# Designing a minibinder against the NUDIX enzyme YjhB

How can a small helical protein cover greasy side chains while accommodating the charged groups beside them? This site on YjhB, an ADP-ribose pyrophosphatase of the NUDIX family from Bacillota, mixes leucine, valine and proline with lysine, arginine and acidic residues. Structures and outcomes here are all computed predictions rather than measurements.

Target sequence: MCYAADYVKKLRAAVGHDPVILNGAKVLVIDGQGRLLLQKRKDGCWDLPGGLMELGESLEDTARRELKEEANIEIGELKLLGVYSGPEYFVTLPNWDQYYAVTAAYVTNDFSGRLQPDGVEGVELRFFDRDAMPDKINPKMMAIIGDFIKL

Starting binder: SEENRELGIAWIEYFLQQIINIIEFGDPRSEKSINEIEYLLNQIEFVIEMVENGEDVEELYDYYLF

Folding the sequences together gives this model.
């Protein structure tokens, strides 16, 4: 199956390759030392945890669900850092599917639970010092991370 | 499978085209562009490994969708 999310699959069945808008959430989890949580993918690159909004969810619901699934943590207070949208977030995939990504980025230092990667989306979770960020970060996350670091 | 290999080739071409775009229309000497090219090369290597290991390349759509 090309997409895991049932909503995206239904969209593609209805509209083919036409442009759609896809909404999601990313979460910047900050520890007591001010370090940022990143998730290492199977491809060896680091990413912010998060994912696509499902039908019936708020973006905050998406953030909480994705962090529980990907990192095994419960999130308390969330603060909106920003919404990332516009023509620079347009993507054409190799199968010619087209979409505009709209991302709500949230920041939190209010979390509990024991970090545990899901082994599917990511293989490692680690808190990084702002001065010692890893080399291989998903370039799509750099605007979000950059805005956060400026705070 | 042959379909999985063909999908793998399509992803490699996709990443290669992005590298070409950076070189032709971007600023390929900037640190930002160099980092993007390194990321794209990493993605190409990953796709090659997936195909060699018989892994389902369709999963890449979930990786790179968001």
């Amino acid at each position: 199956m090309c997409y895991a999310a049932d909503y995206v699959k239904k969209l593609r069945a209805a509209v083919g390759h036409d442009p759609v808008i896809l909404n999601g959430a990313k979460v910047l989890v900050i520890d007591g030392q001010g370090r940022l949580l990143l998730q290492k993918r199977k491809d060896g690159c680091w990413d912010l945890p998060g994912g696509l909004m499902e039908l019936g969810e708020s973006l905050e619901d998406t953030a909480r669900r994705e962090l529980k699934e990907e990192a095994n943590i419960e999130i308390g207070e969330l603060k909106l850092l920003g919404v990332y949208s516009g023509p620079e977030y347009f993507v054409t995939l190799p199968n010619w599917d087209q979409y505009y990504a709209v991302t709500a980025a949230y920041v939190t230092n209010d979390f509990s639970g024991r970090l545990q990667p899901d082994g599917v989306e990511g293989v490692e979770l680690r808190f990084f010092d702002r001065d010692a960020m890893p080399d291989k970060i998903n370039p799509k996350m750099m605007a979000i991370i950059g805005d956060f670091i400026k705070l | 499978s042959e379909e999985n290999r063909e999908l793998g080739i399509a992803w490699i071409e996709y990443f290669l085209q992005q590298i070409i775009n950076i070189i032709e229309f971007g600023d390929p000497r900037s640190e930002k562009s160099i980092n993007e090219i390194e990321y794209l090369l990493n993605q190409i290597e990953f796709v090659i490994e997936m195909v060699e290991n018989g892994e389902d390349v369709e999963e890449l759509y979930d990786y790179y969708l968001f």

Each variant is made from the incumbent, the best design so far, and edits always refer to the binder.

## The helical faces

Y39G+F46M+E58L+D62P is predicted to weaken binding greatly, and the variant cannot be placed reliably. Binder Tyr39 had hydrogen-bonded to target Arg41 and rested against Cys45, Asn138 and Pro139, while binder Phe46 covered target Lys42 and Asp43. The other edited residues had no consistent contacts. Lost rings and helix disruption by glycine and proline are both plausible causes.

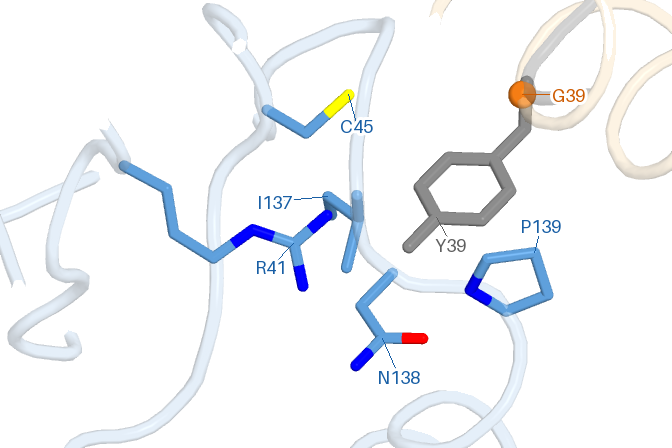
Y39G, overlaid on the earlier pose near target Arg41, Cys45 and Pro139, with the old side chain gray, the new one orange and target residues blue. These views use one predicted model apiece and draw its polar contacts as dashes; the text counts only contacts that most of the models share.

Y14F is predicted to strengthen binding and is carried forward. Either ring on the binder's first helix lies against target Pro94, so dropping the hydroxyl may suit this nonpolar spot. Elsewhere, binder Tyr63 replaces Gln43 as a hydrogen-bond partner of target Asp43, so the benefit could be indirect.

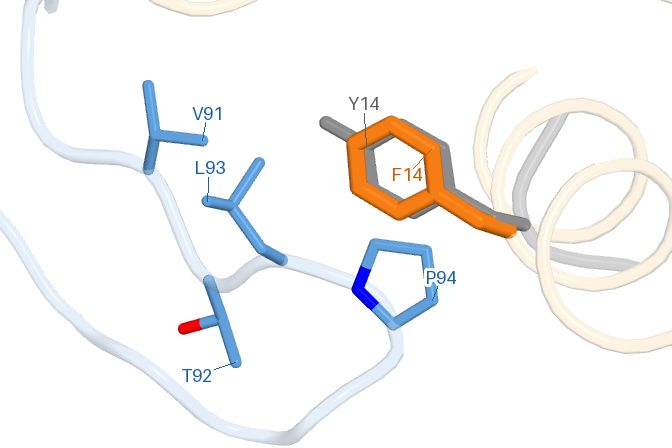
Y14F beside target Val91, Thr92, Leu93 and Pro94.

## The charged patch and the binder's tail

Y63D scores below the incumbent. The tyrosine lay against target Arg41 and hydrogen-bonded to Asp43 through both its backbone and side chain. Aspartate gives this up and sits near target Glu121, where the negative charges probably repel.

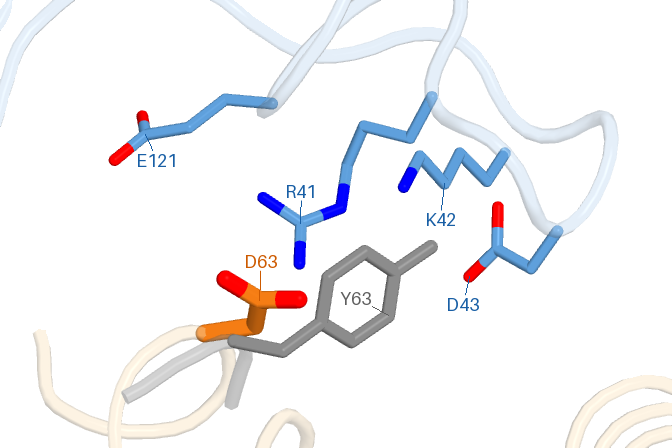
Y63D among target Arg41, Lys42, Asp43 and Glu121.

E31P+N35H+Y63R+F66N is expected to be a stronger binder and becomes the incumbent. On the second helix, position 31 stays out of steady contact, but His35 newly reaches target Pro139 and hydrogen-bonds to the Ile137 backbone. Binder Arg63 trades the tyrosine's bonds for a backbone hydrogen bond to target Arg41, despite lying near positive Lys42.

At the binder's tip, Phe66 had nestled among target residues including Leu22 and Leu52. Asn66 instead hydrogen-bonds to the Leu52 backbone and, through its own backbone, to target Lys26. The new polar contacts may help, but no edit can be credited alone.

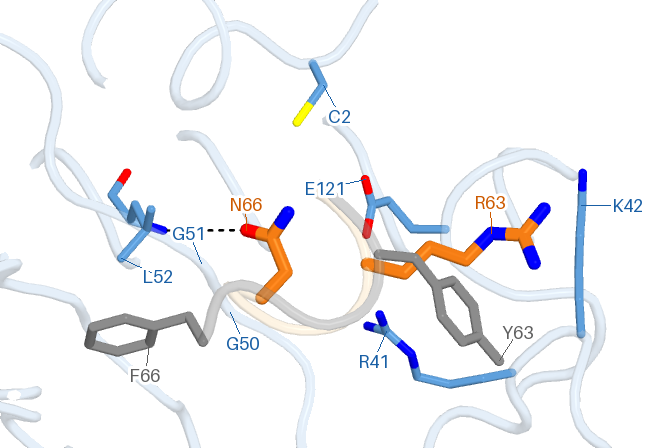
F66N and Y63R with target Arg41, Lys42, Leu52 and Glu121.

## The nonpolar patches and their borders

With E36M+F46V+Y64L+L65D, predicted binding is much weaker and no dependable complex emerges. In the incumbent, Glu36 meets target Pro139, Phe46 covers target Lys42 and Asp43, and third-helix Tyr64 leans on target Val91 and Leu93. Binder Leu65 occupies a pocket formed by target Val8, Leu22, Leu52 and Tyr99. Burying aspartate there is probably costly, though the other edits may contribute.

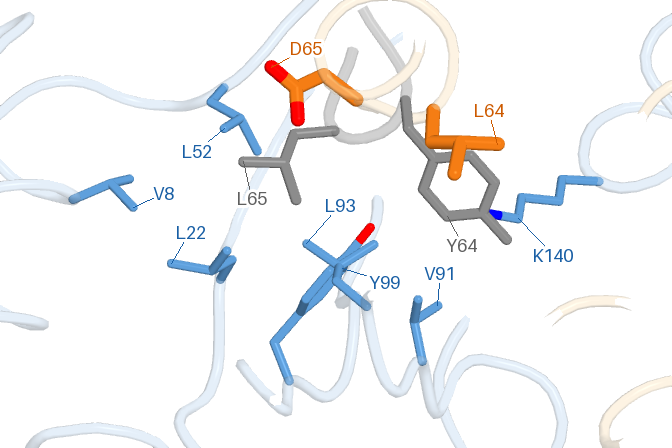
Y64L and L65D with target Val8, Leu22, Leu52, Val91, Leu93 and Tyr99.

W11Y+F46L scores far below the incumbent. On the first helix, Tyr11 keeps the tryptophan's contact with target Pro94, while binder Leu46 keeps target Asp43 but loses Lys42. Both side chains shrink, so reduced coverage at either position could explain the result.

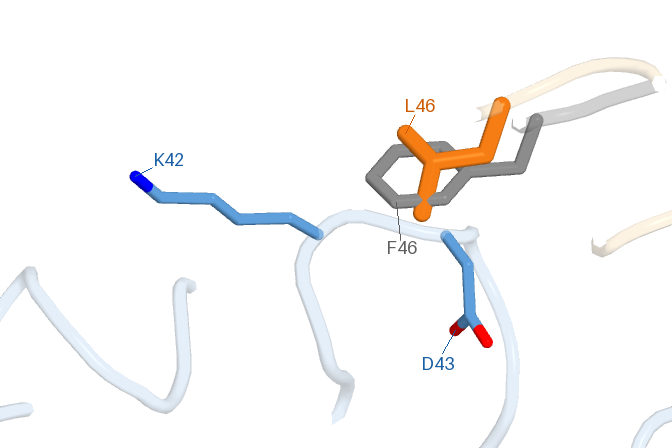
F46L next to target Lys42 and Asp43.

A10S+Y64G is expected to be a much weaker binder. Serine loses the alanine's glancing contact with target Pro94. Glycine makes a backbone hydrogen bond to target Tyr99 but has no side chain to cover Val91 and Leu93, which seems the larger sacrifice.

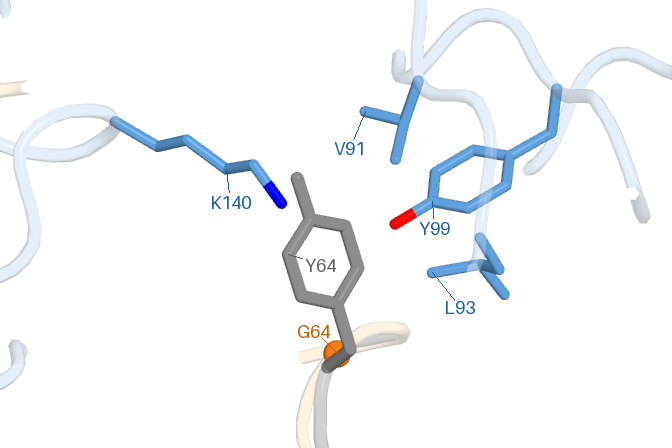
Y64G near target Val91, Leu93, Tyr99 and Lys140.

W11F+L65Y is predicted to weaken binding sharply. Binder Phe11 still meets target Pro94. Binder Tyr65 loses the leucine's contact with target Leu52, reaches Leu93, and hydrogen-bonds to Arg12 and Asp97. Those bonds apparently cannot offset an altered pocket fit, the smaller ring at position 11, or both.

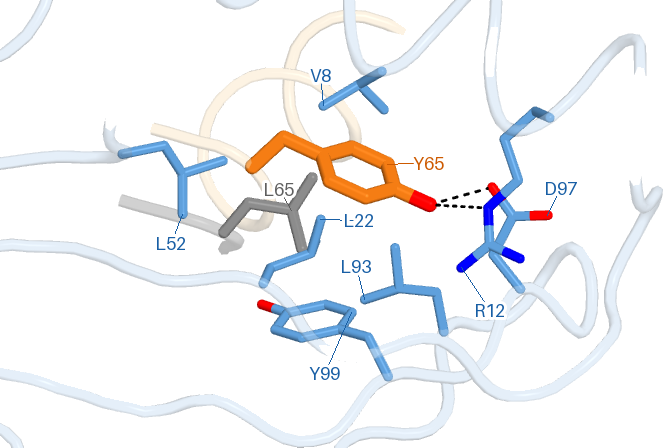
L65Y among target Val8, Arg12, Leu22, Leu52 and Asp97.

F14L+H35V also scores far below the incumbent. Binder Leu14 retains target Leu93 and Pro94 but exchanges Val91 for Thr92. Binder Val35 only grazes target Pro139, and its side chain cannot make the histidine's hydrogen bond to Ile137. Either loss may matter.

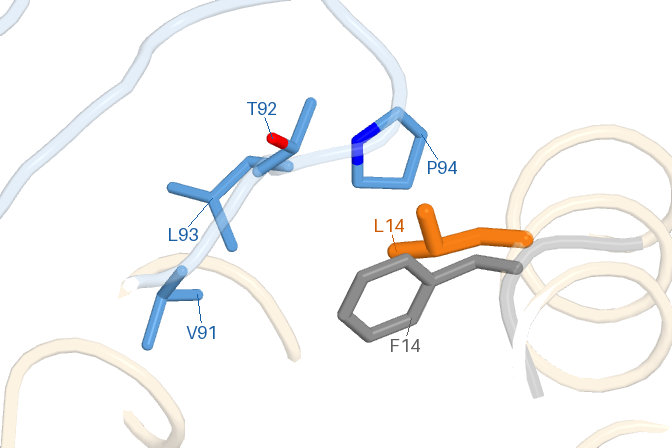
F14L against target Val91, Thr92, Leu93 and Pro94.

For Y64L alone, predicted binding is much weaker. Leucine touches target Leu93 and Pro94 in place of Val91 and Leu93, and adds a backbone hydrogen bond to Tyr99. Binder Phe14 also loses target Val91, while binder Arg63 and Asn66 lose their bonds to target Arg41 and Leu52. The same losses accompany glycine at 64, suggesting that the tyrosine helps seat both the first helix and the tail.

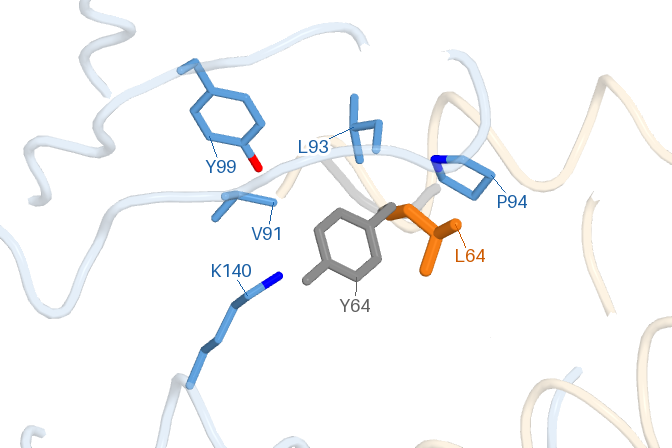
Y64L with target Val91, Leu93, Pro94 and Tyr99.

## Around the target's lysines

E36K+N42E is predicted to weaken binding greatly. Binder position 36 stays against target Pro139 despite its reversed charge. Binder Glu42 gives up the asparagine's hydrogen bond to the target Asp43 backbone for contact with Cys45 and a salt bridge to Lys136. That ion pair may not repay the lost bond, or the added lysine may be unwelcome near a basic stretch of the target.

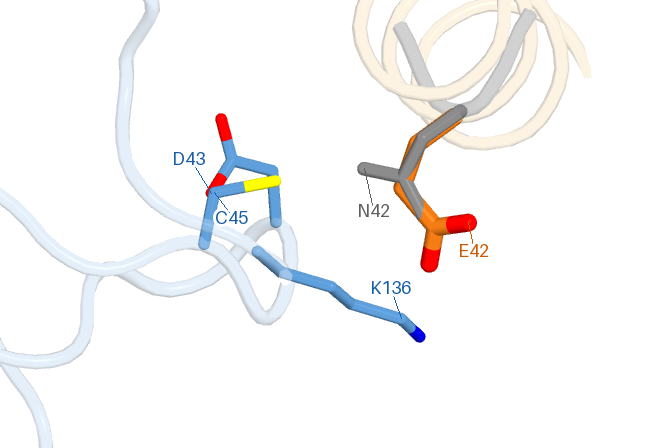
N42E near target Asp43, Cys45 and Lys136.

F14K+Q43N+F46D+Y64E scores far below the incumbent, with no trustworthy binding arrangement. Charges replace the rings that covered target Val91, Leu93, Pro94, Lys42 and Asp43, and the glutamine that bonded to Asp43 is shortened. Lost nonpolar contact and an acid facing Asp43 are likely liabilities.

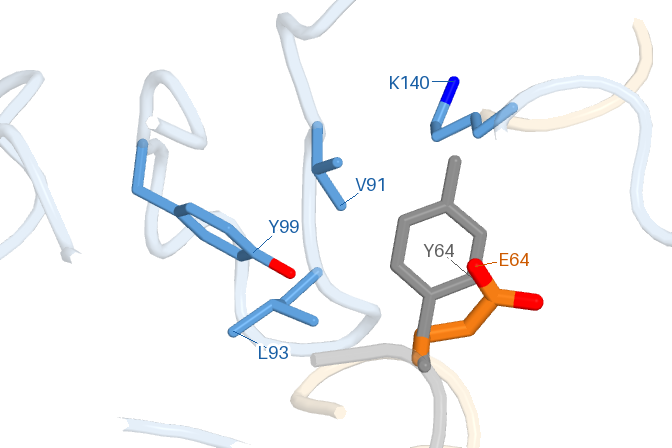
Y64E with target Val91, Leu93, Tyr99 and Lys140.

F14N+H35L+E36F+Y64E is expected to be a weaker binder. Binder Asn14 keeps target Pro94 and bonds to the Thr92 backbone, but loses Val91 and Leu93. Binder Leu35 loses the histidine's contacts, while Phe36 stays on target Pro139. Binder Glu64 loses target Val91, keeps Leu93, bonds through its backbone to Tyr99 and forms a salt bridge with Lys140. That bridge might explain why the drop is smaller than for Y64L, although the accompanying edits leave this uncertain.

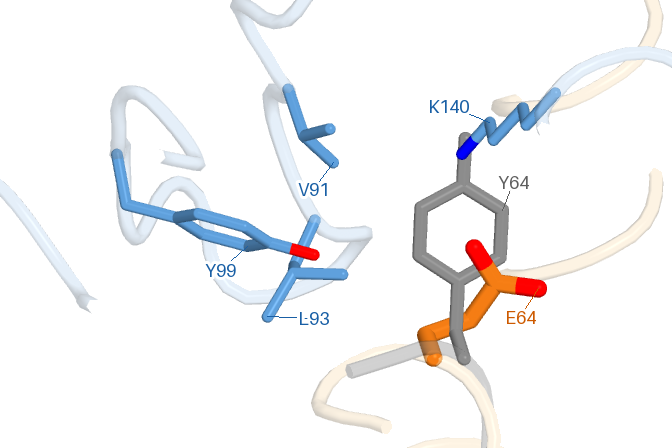
Y64E in this variant, beside target Val91, Leu93, Tyr99 and Lys140.

## The third helix and its surroundings

With L65A, predicted binding is far weaker. Alanine only brushes target Val8 and Leu52 and no longer reaches Leu22 or Tyr99. As the sole edit, it gives good grounds to infer that this hydrophobic pocket needs filling.

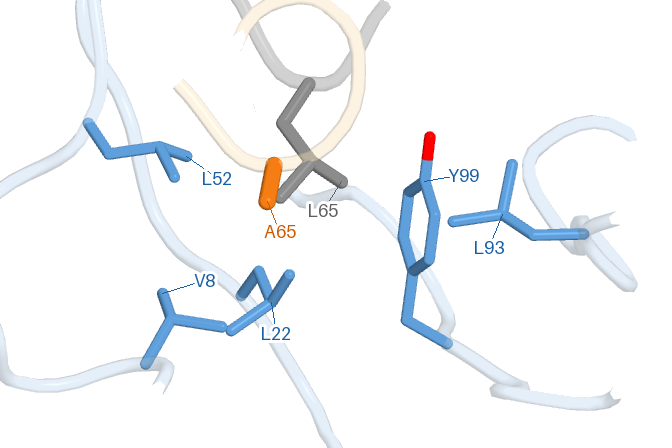
L65A among target Val8, Leu22, Leu52 and Tyr99.

L7K+E59P scores above the incumbent, and both edits are kept. Neither position, on the first and third helices respectively, contacts the target consistently before or after. Binder Tyr61 shifts from target Asp97 toward Pro94 and a hydrogen bond with the Asn95 backbone, and binder Arg63 no longer sits near the charge of target Lys42. An adjustment of the third helix is possible, but the contacts do not settle the cause.

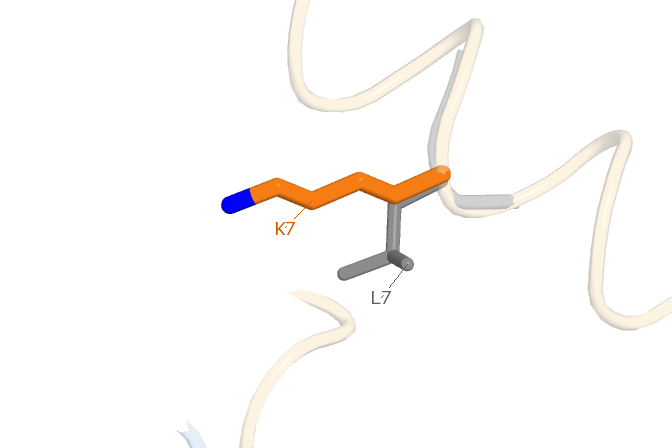
L7K, with no target residue close enough to be drawn.

F14G+E58D+Y61L+N66S is predicted to weaken binding severely, leaving the binder's placement uncertain. Glycine removes the ring covering target Val91, Leu93 and Pro94. Binder Glu58 had touched target Cys2, and binder Tyr61 had spanned target Cys2, Tyr3 and Leu93 through Asn95. Binder Asn66 had bonded to target Lys26 and, in this incumbent, Glu121. The effects of these edits cannot be separated.

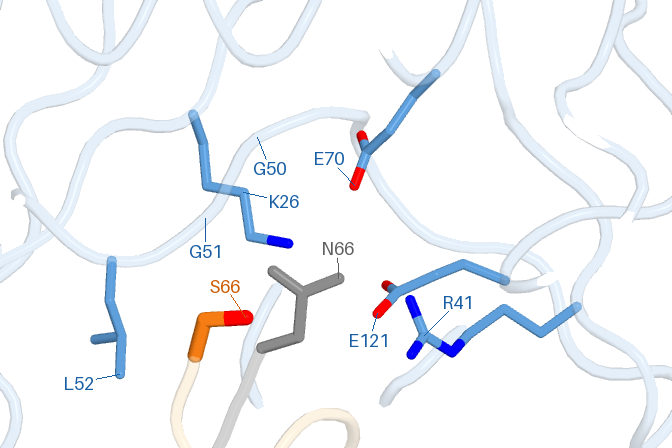
N66S near target Lys26, Arg41, Leu52 and Glu121.

## The whole interface

The best design carries L7K+Y14F+E31P+N35H+E59P+Y63R+F66N. It is expected to be a much stronger binder than the start, and its interface is predicted with confidence.

Final binder: SEENREKGIAWIEFFLQQIINIIEFGDPRSPKSIHEIEYLLNQIEFVIEMVENGEDVEPLYDRYLN

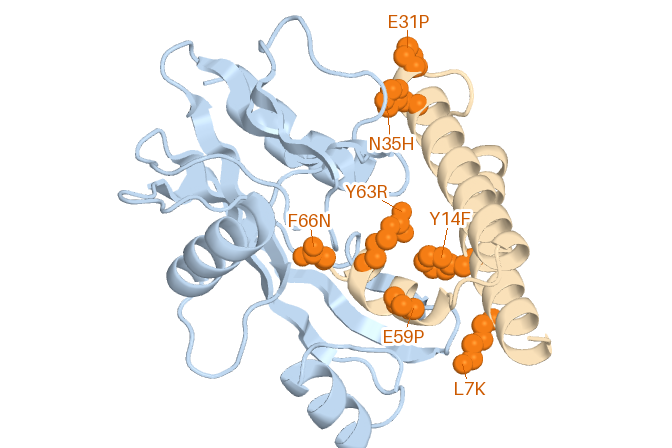
The final complex, with the target pale blue, the binder pale orange and side chains that differ from the start as orange spheres.

The predictions favor a well-fitted nonpolar center. Single edits support binder Leu65 in the target's Leu22, Leu52 and Tyr99 pocket, with binder Tyr64 and Phe14 over target Val91 and Leu93. The binder's aromatic Trp11, Tyr39, Phe46 and Tyr61 also look worth keeping, though they change only in combinations. Around these, the favored design offers hydrogen bonds from binder His35, Asn42, Gln43 and Asn66, and pairs binder Arg63 with target Asp43.

The predictions argue against shrinking binder positions 64 or 65, placing aspartate at 63 near target Glu121, or replacing interface rings with glycine or several charges at once. They also caution against judging an edit by a new hydrogen bond or salt bridge without checking which contacts it displaces.